# Refining a minibinder against the ribosomal silencing factor RsfS

RsfS is a bacterial protein that keeps the two ribosomal subunits from joining, and the target here came from Caldisericum exile. The binder was a 93-residue miniprotein with a four-stranded sheet and two helices.

Target sequence: MLLFWYNMSMKGKRLANFIVKVMEEKKGEDIKILDVKKLTIVTDYFVICTGNVSEHCDAISYEVEEKLKKKQITPISIDKGTDSSWIAMDYGSVIVHIMTEEKRKFYDLERIWEEVGPKITPKRKLKS

Starting binder sequence: MARFELEAPNGTELKADIVKLNGIIFVLVRLTDANGNPKSVFVIYPFKNGKPTKEEIEEVAEEVVKKLKKKFGDEDEEIIEEAAEVIKELLEQ

This is the structural model for those sequences.
Amino acid sequence: MLLFWYNMSMKGKRLANFIVKVMEEKKGEDIKILDVKKLTIVTDYFVICTGNVSEHCDAISYEVEEKLKKKQITPISIDKGTDSSWIAMDYGSVIVHIMTEEKRKFYDLERIWEEVGPKITPKRKLKS
Amino acid sequence: MARFELEAPNGTELKADIVKLNGIIFVLVRLTDANGNPKSVFVIYPFKNGKPTKEEIEEVAEEVVKKLKKKFGDEDEEIIEEAAEVIKELLEQ
């Protein structure tokens, strides 16, 4: 019980804000938090950041991972696109997206989620 | 935007969000195995001509399967393959 409550103190918006500070320290640009709680069933927030080159995106990702590791927070998964010009880090209640400016404009995640309302499909069970 | 959930008899759960907009397919999947261990994958796929082709839809589904199988063992293959079929079905709409 106490360990459960103790670990819950840094998730959601508070976790997103911490990640923003780490991104700022690593000179990440155009940092945004998107509240997606009513738009996706997978997470609560996206934190989106621009790195100037793929190596900078890697450096930002590494620092986020290291700073959260010191707080006993490890990612559920880390995915990269075809190269390091896009990095996604899943921390459960927050998913981090670090992209070069070219990829950020091309994917336009902010606009996608702003324009798309949720469409709910009923839960489906596999046959046993 | 579409979303779906799958549940296997062994308690494995899969949640997915699918967005098809502005020449981009974005798929976000989280699979939590029977022991409560989650993994997730992201697929972003650009498509041409305003509407994705059947081939492009199949490529998205194959990439999702590939990434999920890389993170999970063969025991979750059935729910992963069913997710691919649902993704294709929803993208064809």

The site covered part of the target's sheet (including S77, D79, W86, D90 and I95), a helical patch spanning F106 to W113, the L39–V42 loop and the C-terminal tail. The binder's first strand ran alongside that tail, while its other strands faced the loop, helical patch and sheet.

All structures and outcomes here were computed, and no experiment backs any statement about binding. In each trial, a script made substitutions in the running best, and the variant was compared with that design.

## Trial 1: L6A+F42D+K71E

What L6A+F42D+K71E did, in the prediction, was sharply reduce binding, so the starting design remained the running best. The variant could not be placed reliably on the target, leaving no new contacts to examine.

Binder F42, on the fourth strand, had rested against target D79, W86, A88, D90, I95 and H97. In the first helix, binder K71 had formed a salt bridge with target D79, and on the first strand L6 had touched target R124. Removing an aromatic ring and adding two acids near the target's aspartates plausibly cost both packing and charge complementarity, though no single substitution could be blamed.

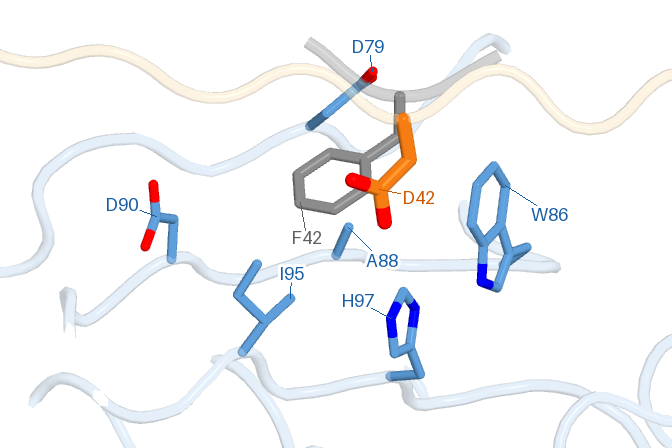
Binder substitution F42D is shown near target D79, W86, D90 and I95, with the old side chain in gray, the new one in orange and target residues in blue. Here and below, any dashes link polar atoms that lie close in one sampled model; some don't hold up in repeat predictions, and the text doesn't count them.

## Trial 2: M1N

The M1N form of the binder was predicted to grip the target about as tightly, and it was not kept. At the binder's N-terminus, methionine had leaned on target W113 and V116. Asparagine lost the tryptophan, kept the valine and made a backbone hydrogen bond with target K119. The exchange may have been roughly even, with backbone pairing replacing some hydrophobic contact.

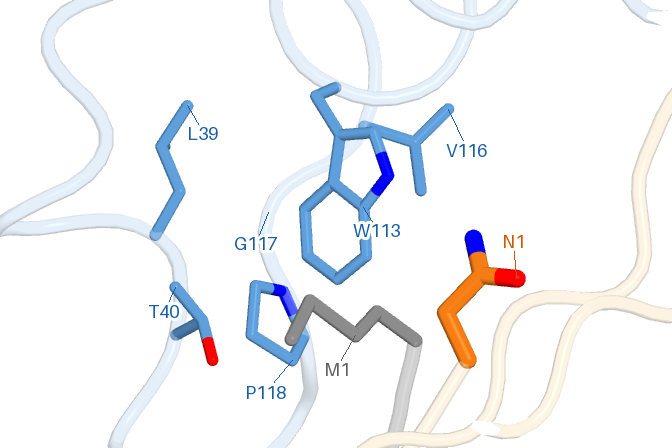
Binder substitution M1N is shown with target W113, V116 and P118.

## Trial 3: L6D+D17S

L6D+D17S appeared to have little effect on predicted binding, so the running best stood. Binder position 6 traded its contact with target R124 for contact with L126 and a hydrogen bond to that residue's backbone.

On the second strand, binder D17 had hydrogen-bonded to target T40 and the backbone of I41. Serine kept only the T40 bond, and binder R3 also lost some contacts. A small polar group seemed adequate beside this loop, at least in this combination.

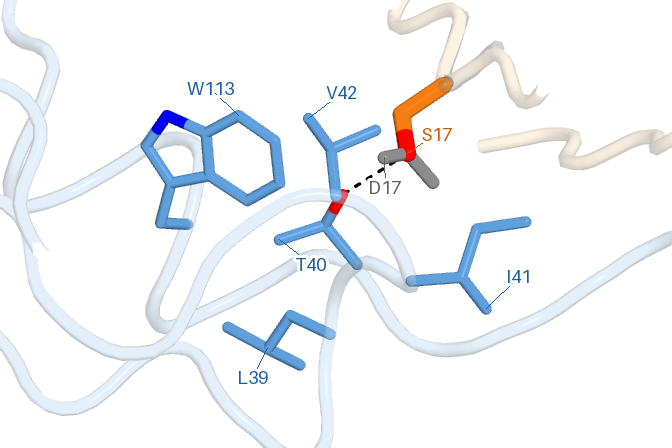
Binder substitution D17S is shown beside target T40, I41 and V42.

## Trial 4: R3Y+I24V

What R3Y+I24V did was boost predicted binding, and this variant became the running best. Binder R3, on the first strand, had hydrogen-bonded to the backbone of target L39 and touched I41, P118 and I120. Tyrosine gave up the L39 bond but stayed against both isoleucines, which are natural partners for an aromatic ring.

On the third strand, binder V24 retained the contact with target Y107 and lost the one with F106. The local contacts mostly shrank, so they did not readily explain the gain, and neither substitution was tested alone.

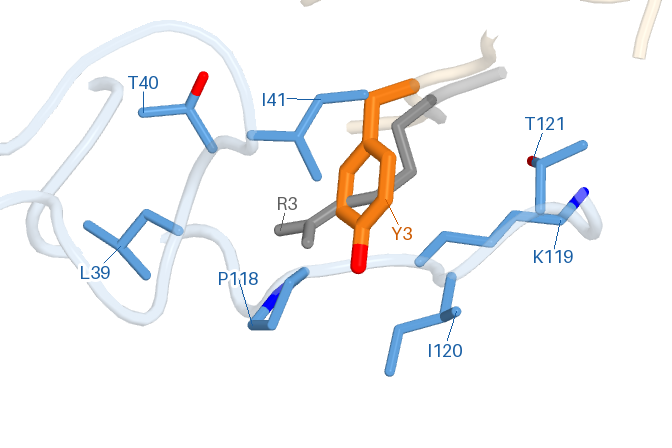
Binder substitution R3Y is shown among target L39, I41, P118 and I120.

## Trial 5: M1N+L21A+K71N

The M1N+L21A+K71N form was predicted to grip the target more tightly, and all three substitutions were carried forward. Binder N1 left target L39, W113 and V116 for P118, keeping the backbone pairing with K119. On the second strand, A21 still touched target I112 but no longer reached V116.

Binder K71 had by now only grazed target S77–D79, and asparagine made no lasting contact. Elsewhere, binder S40 gained a hydrogen bond to target S77, while F42 lost one to D79. M1N alone had been neutral in an earlier background, and the source of this improvement remained unclear.

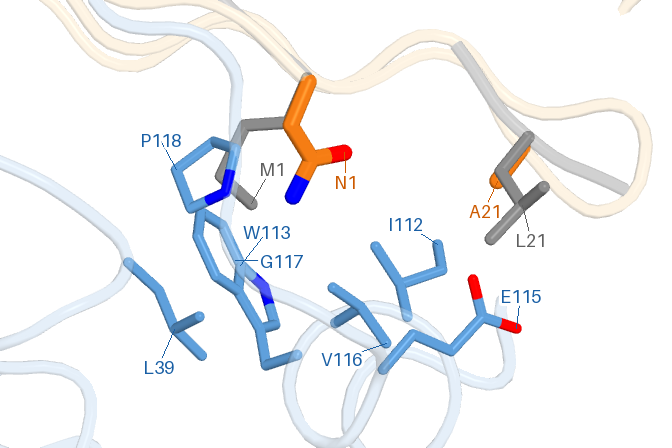
Binder substitutions M1N and L21A are shown with target I112, W113, V116 and P118.

## Trial 6: L6F+F26V

L6F+F26V appeared to impair predicted binding severely and was discarded. Binder F6 touched target R124 just as leucine had. On the third strand, however, F26 had reached target H97 and W113, whereas valine only brushed W86 and W113.

Binder F42 also shifted from target I95 toward H97, and E5 lost a salt bridge with target K123. A gap left by the missing ring at position 26 was a reasonable explanation, although an effect of L6F could not be excluded.

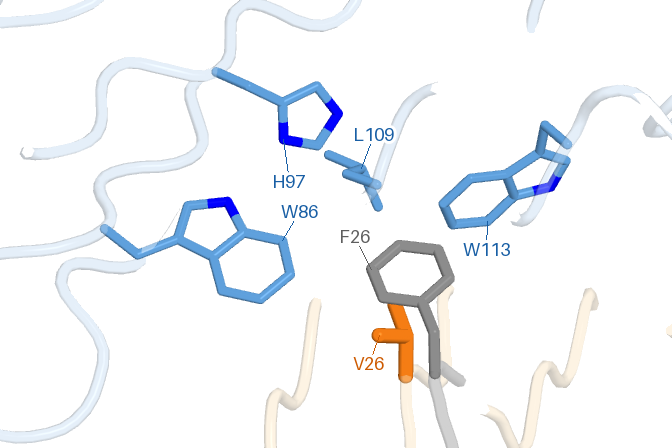
Binder substitution F26V is shown with target W86, H97 and W113.

## Trial 7: A2M

What A2M did, basically, was leave predicted binding as it was, and alanine stayed. At the start of the binder's first strand, A2 had made only glancing contact with target K119 and T121. Methionine merely skimmed K119, and binder Y3 lost a backbone hydrogen bond with target T121. The longer side chain apparently found no pocket to fill.

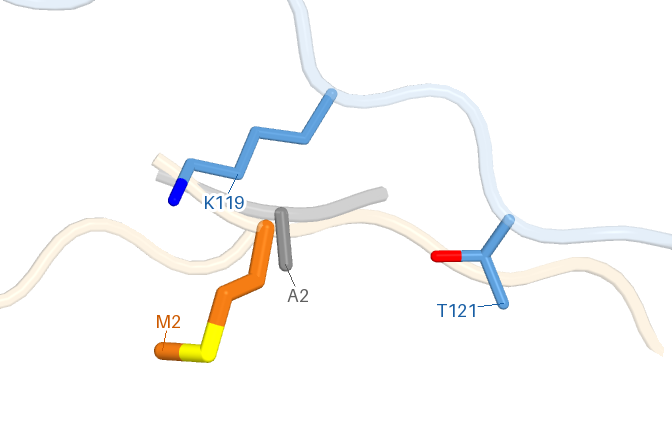
Binder substitution A2M is shown beside target K119 and T121.

## Trial 8: I44R

The I44R form was predicted to grip the target far more tightly and became the running best. On the binder's fourth strand, isoleucine had offered only nonpolar contact with target W86 and Y107. Arginine kept the W86 contact, formed a salt bridge with target D79, and hydrogen-bonded to the backbones of both D79 and W86.

This chemistry probably suited the site because arginine's long stem can lie against a ring while its charged tip donates several hydrogen bonds. The surroundings adjusted too: binder N22 bonded to the backbones of target F106 and Y107, and A21 met target L109, while binder D17, V19 and F26 lost some packing. As the only change, I44R could be credited with the gain.

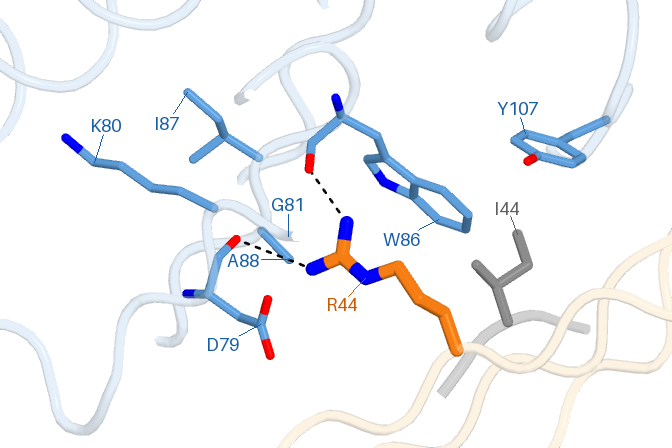
Binder substitution I44R is shown with target D79, W86 and Y107.

## Trial 9: A21E+Q93N

A21E+Q93N appeared to weaken predicted binding greatly, so neither was kept. Binder A21 had sat against target L109, whereas glutamate lay against I112, and neighboring binder N22 lost its bond to the backbone of target F106. At the binder's C-terminus, Q93 had scarcely reached target K119, and asparagine stayed clear of it.

A charge beside hydrophobic helical residues seemed the likelier problem. The trial did not separate the two changes, however, and binder N1 and Y3 also lost contacts with the target's tail.

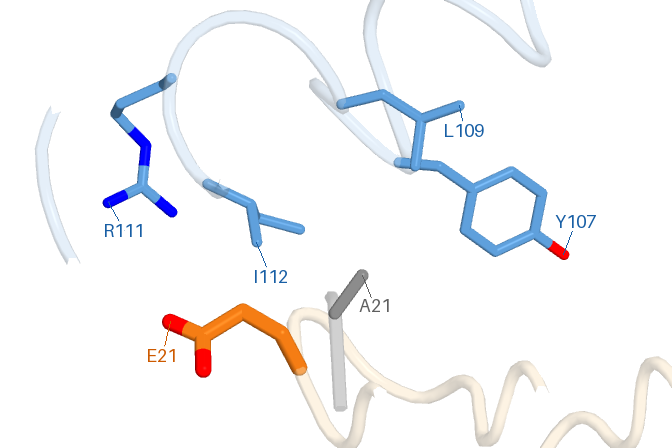
Binder substitution A21E is shown near target Y107, L109 and I112.

## Trial 10: F4L+V24L+R44N

What F4L+V24L+R44N did was cut predicted binding steeply, leaving the running best in place. Binder N44 still touched target W86 but lacked arginine's salt bridge and backbone hydrogen bonds. L24 exchanged target W86 for I112 while keeping Y107, and first-strand L4 lost phenylalanine's contact with target T121.

Asparagine is neutral and shorter than arginine, so the missing network around target D79 was a likely contributor, though the other substitutions may have added to the loss.

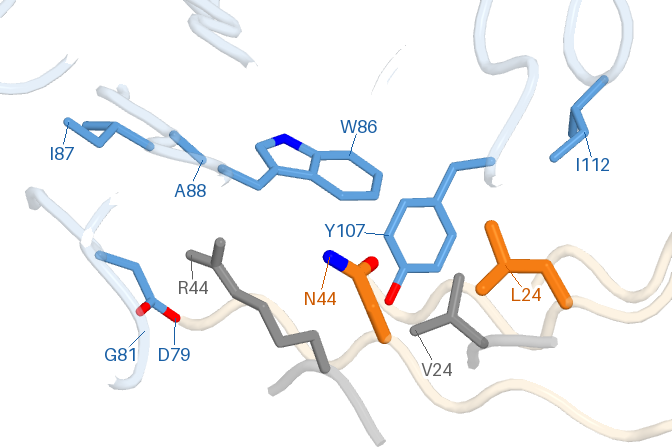
Binder substitutions R44N and V24L are shown with target D79, W86, Y107 and I112.

## Trial 11: L28K

The L28K form was predicted to grip the target much less tightly and was dropped. Binder L28, on the third strand, had nestled against target V42 and I95. Lysine kept both contacts and added a salt bridge with target D90, while binder A21 and N22 lost contacts with target L109 and Y107.

The new ion pair evidently was not enough. One interpretation was that stripping water from a charge beside these hydrophobic residues cost more than the salt bridge returned.

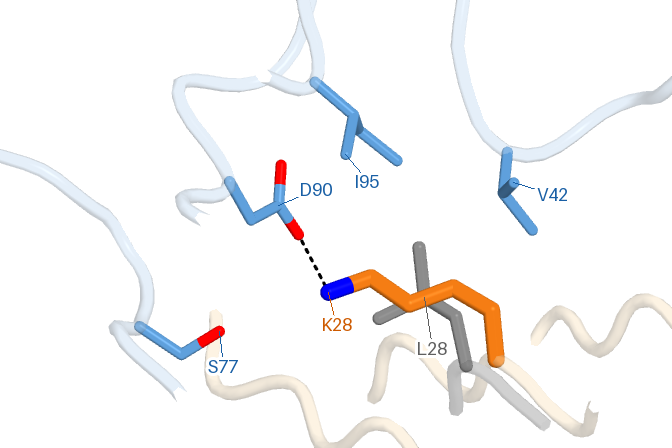
Binder substitution L28K is shown with target V42, D90 and I95.

## Trial 12: R44Y

R44Y appeared to impair modelled binding heavily, and arginine was retained. Tyrosine at binder position 44 lay against target W86 and hydrogen-bonded to H97, but it lost the D79 salt bridge and the bonds to the target backbone.

Isoleucine, asparagine and tyrosine had all touched W86, so that contact did not set arginine apart. Its positive charge and reach to the backbone most likely did.

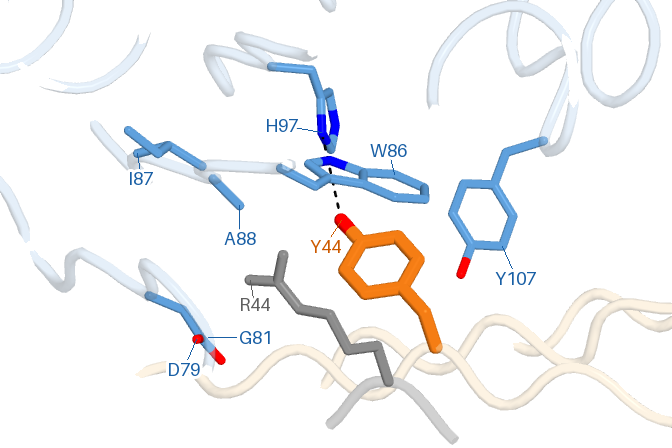
Binder substitution R44Y is shown with target D79, W86 and H97.

## Trial 13: E5Q+A21L

What E5Q+A21L did was leave predicted binding essentially unchanged, and the pair was not adopted. On the binder's first strand, Q5 lost glutamate's salt bridge with target K123 and its contact with I41, but kept the backbone pairing with R124. Binder L21 extended beyond target L109 to W86 and Y107.

Either both changes mattered little or they offset each other. Position 21 seemed to have room for leucine as well as alanine.

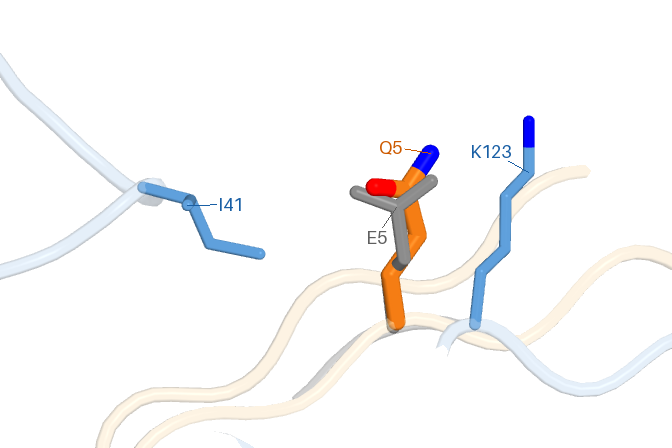
Binder substitution E5Q is shown beside target I41 and K123.

## Trial 14: D17I+L28I+F42M

The D17I+L28I+F42M form was expected to hold the target far more weakly and was set aside. Binder I17 replaced the hydrogen bond to target T40 with nonpolar contacts to T40, V42 and W113. I28 kept target I95 but lost V42, and M42 lost target D90 and I95 while picking up I78.

All three new side chains were hydrophobic, so that property alone did not suffice. The lost hydrogen bond, altered branching and missing ring could each have contributed.

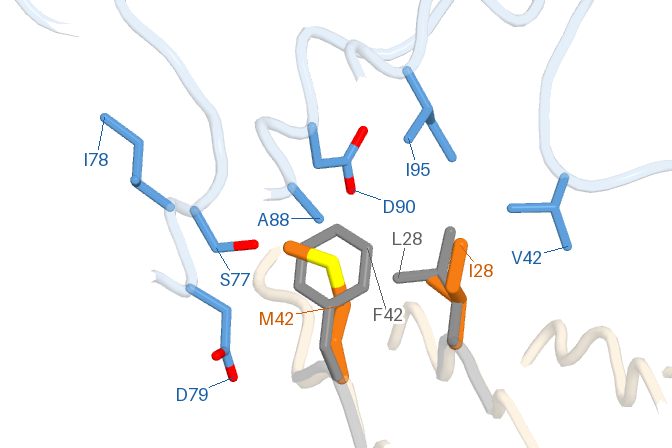
Binder substitutions F42M and L28I are shown with target V42, D79, D90 and I95.

## Trial 15: L6D+E7K+L90N

L6D+E7K+L90N appeared to make little difference to predicted binding, and the running best was unchanged. Binder E7 had formed a salt bridge with target K123 and paired with the backbones of R124 and L126. Lysine made no persistent contact, as might be expected beside a basic tail.

Binder D6 lost target R124 and only grazed K123, while N90, in the second helix, lost a faint contact with target T121. Binder N1 and E5 also shed contacts. That so many losses mattered so little suggested that the far end of the tail contributed only modestly.

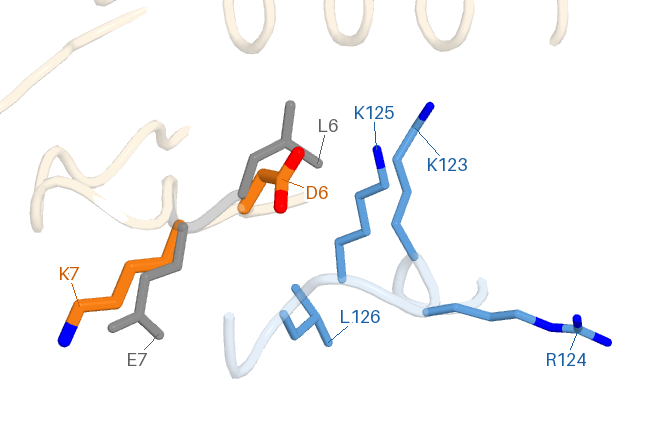
Binder substitutions E7K and L6D are shown along target K123 to L126.

## Trial 16: A8V+A16Q+E78L

What A8V+A16Q+E78L did was reduce predicted binding, so it was not carried forward. On the binder's first strand, V8 made firmer contact with target L126 than alanine had. Second-strand Q16 remained at the fringe of target V42, and L78, in the second helix, stayed marginal to target L126. Binder E7 lost some contact with target K123. These small shifts did not clearly account for the decline.

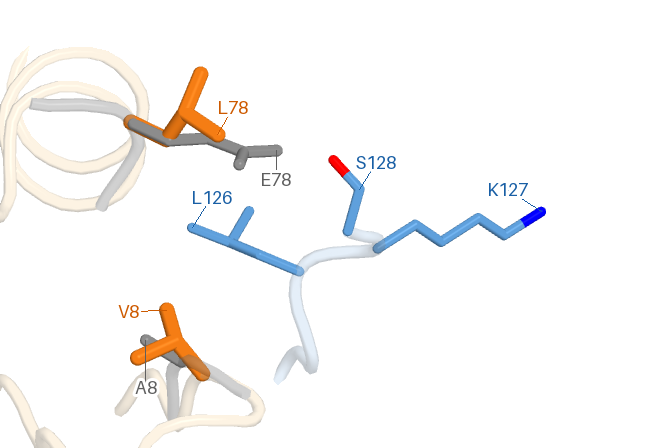
Binder substitutions A8V and E78L are shown near target L126, K127 and S128.

## Trial 17: E5F+L90R

The E5F+L90R form was predicted to grip the target about as tightly, and it was not kept. Binder F5 preserved the contacts with target I41 and K123 and the backbone pairing with R124, losing only the salt bridge. Binder R90, like leucine, hardly reached target T121. Together with trial 13, this suggested that position 5 did not need its charge.

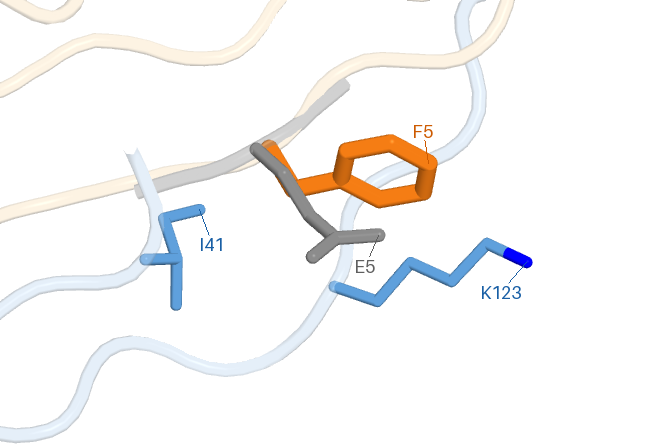
Binder substitution E5F is shown with target I41 and K123.

## The final design

The best design overall came from trial 8 and carried M1N+R3Y+L21A+I24V+I44R+K71N. It was predicted to bind far better than the start, with a confidently modelled interface.

Final binder sequence: NAYFELEAPNGTELKADIVKANGVIFVLVRLTDANGNPKSVFVRYPFKNGKPTKEEIEEVAEEVVKKLKKNFGDEDEEIIEEAAEVIKELLEQ

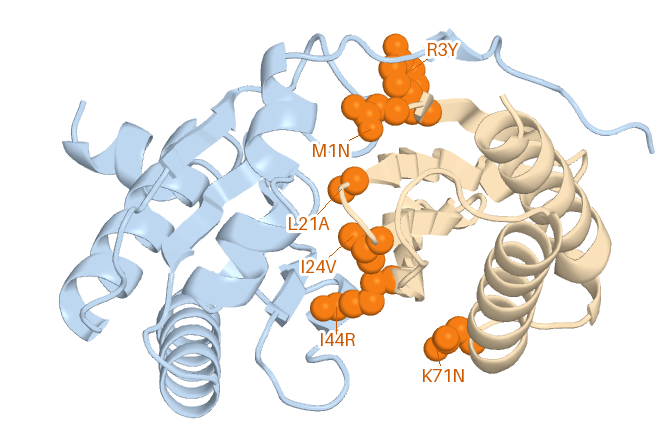
The final complex is shown with the target in pale blue, the binder in pale orange and the side chains that differ from the start as orange spheres.

## What the predictions favored against RsfS

The clearest preferences lay over the target's sheet. The predictions favored arginine at binder position 44, bridging to target D79 and bonding to the nearby backbone, and leucine over lysine at position 28, against target V42 and I95. Phenylalanines at binder positions 26 and 42 also looked worth keeping, although they were only replaced in combinations.

More tentatively, the models favored alanine or leucine at binder position 21 and valine at 24 by the target's helical patch, a hydrogen-bonding side chain at 17 for target T40, and tyrosine at 3 against target I41 and I120. Binder positions 2, 5, 7 and 90, near the target's tail, tolerated change but yielded no predicted gain.

The changes to avoid were those that removed the arginine network, stripped aromatic rings from the binder's third and fourth strands, or put charges against the target's hydrophobic patches, even when a new salt bridge formed.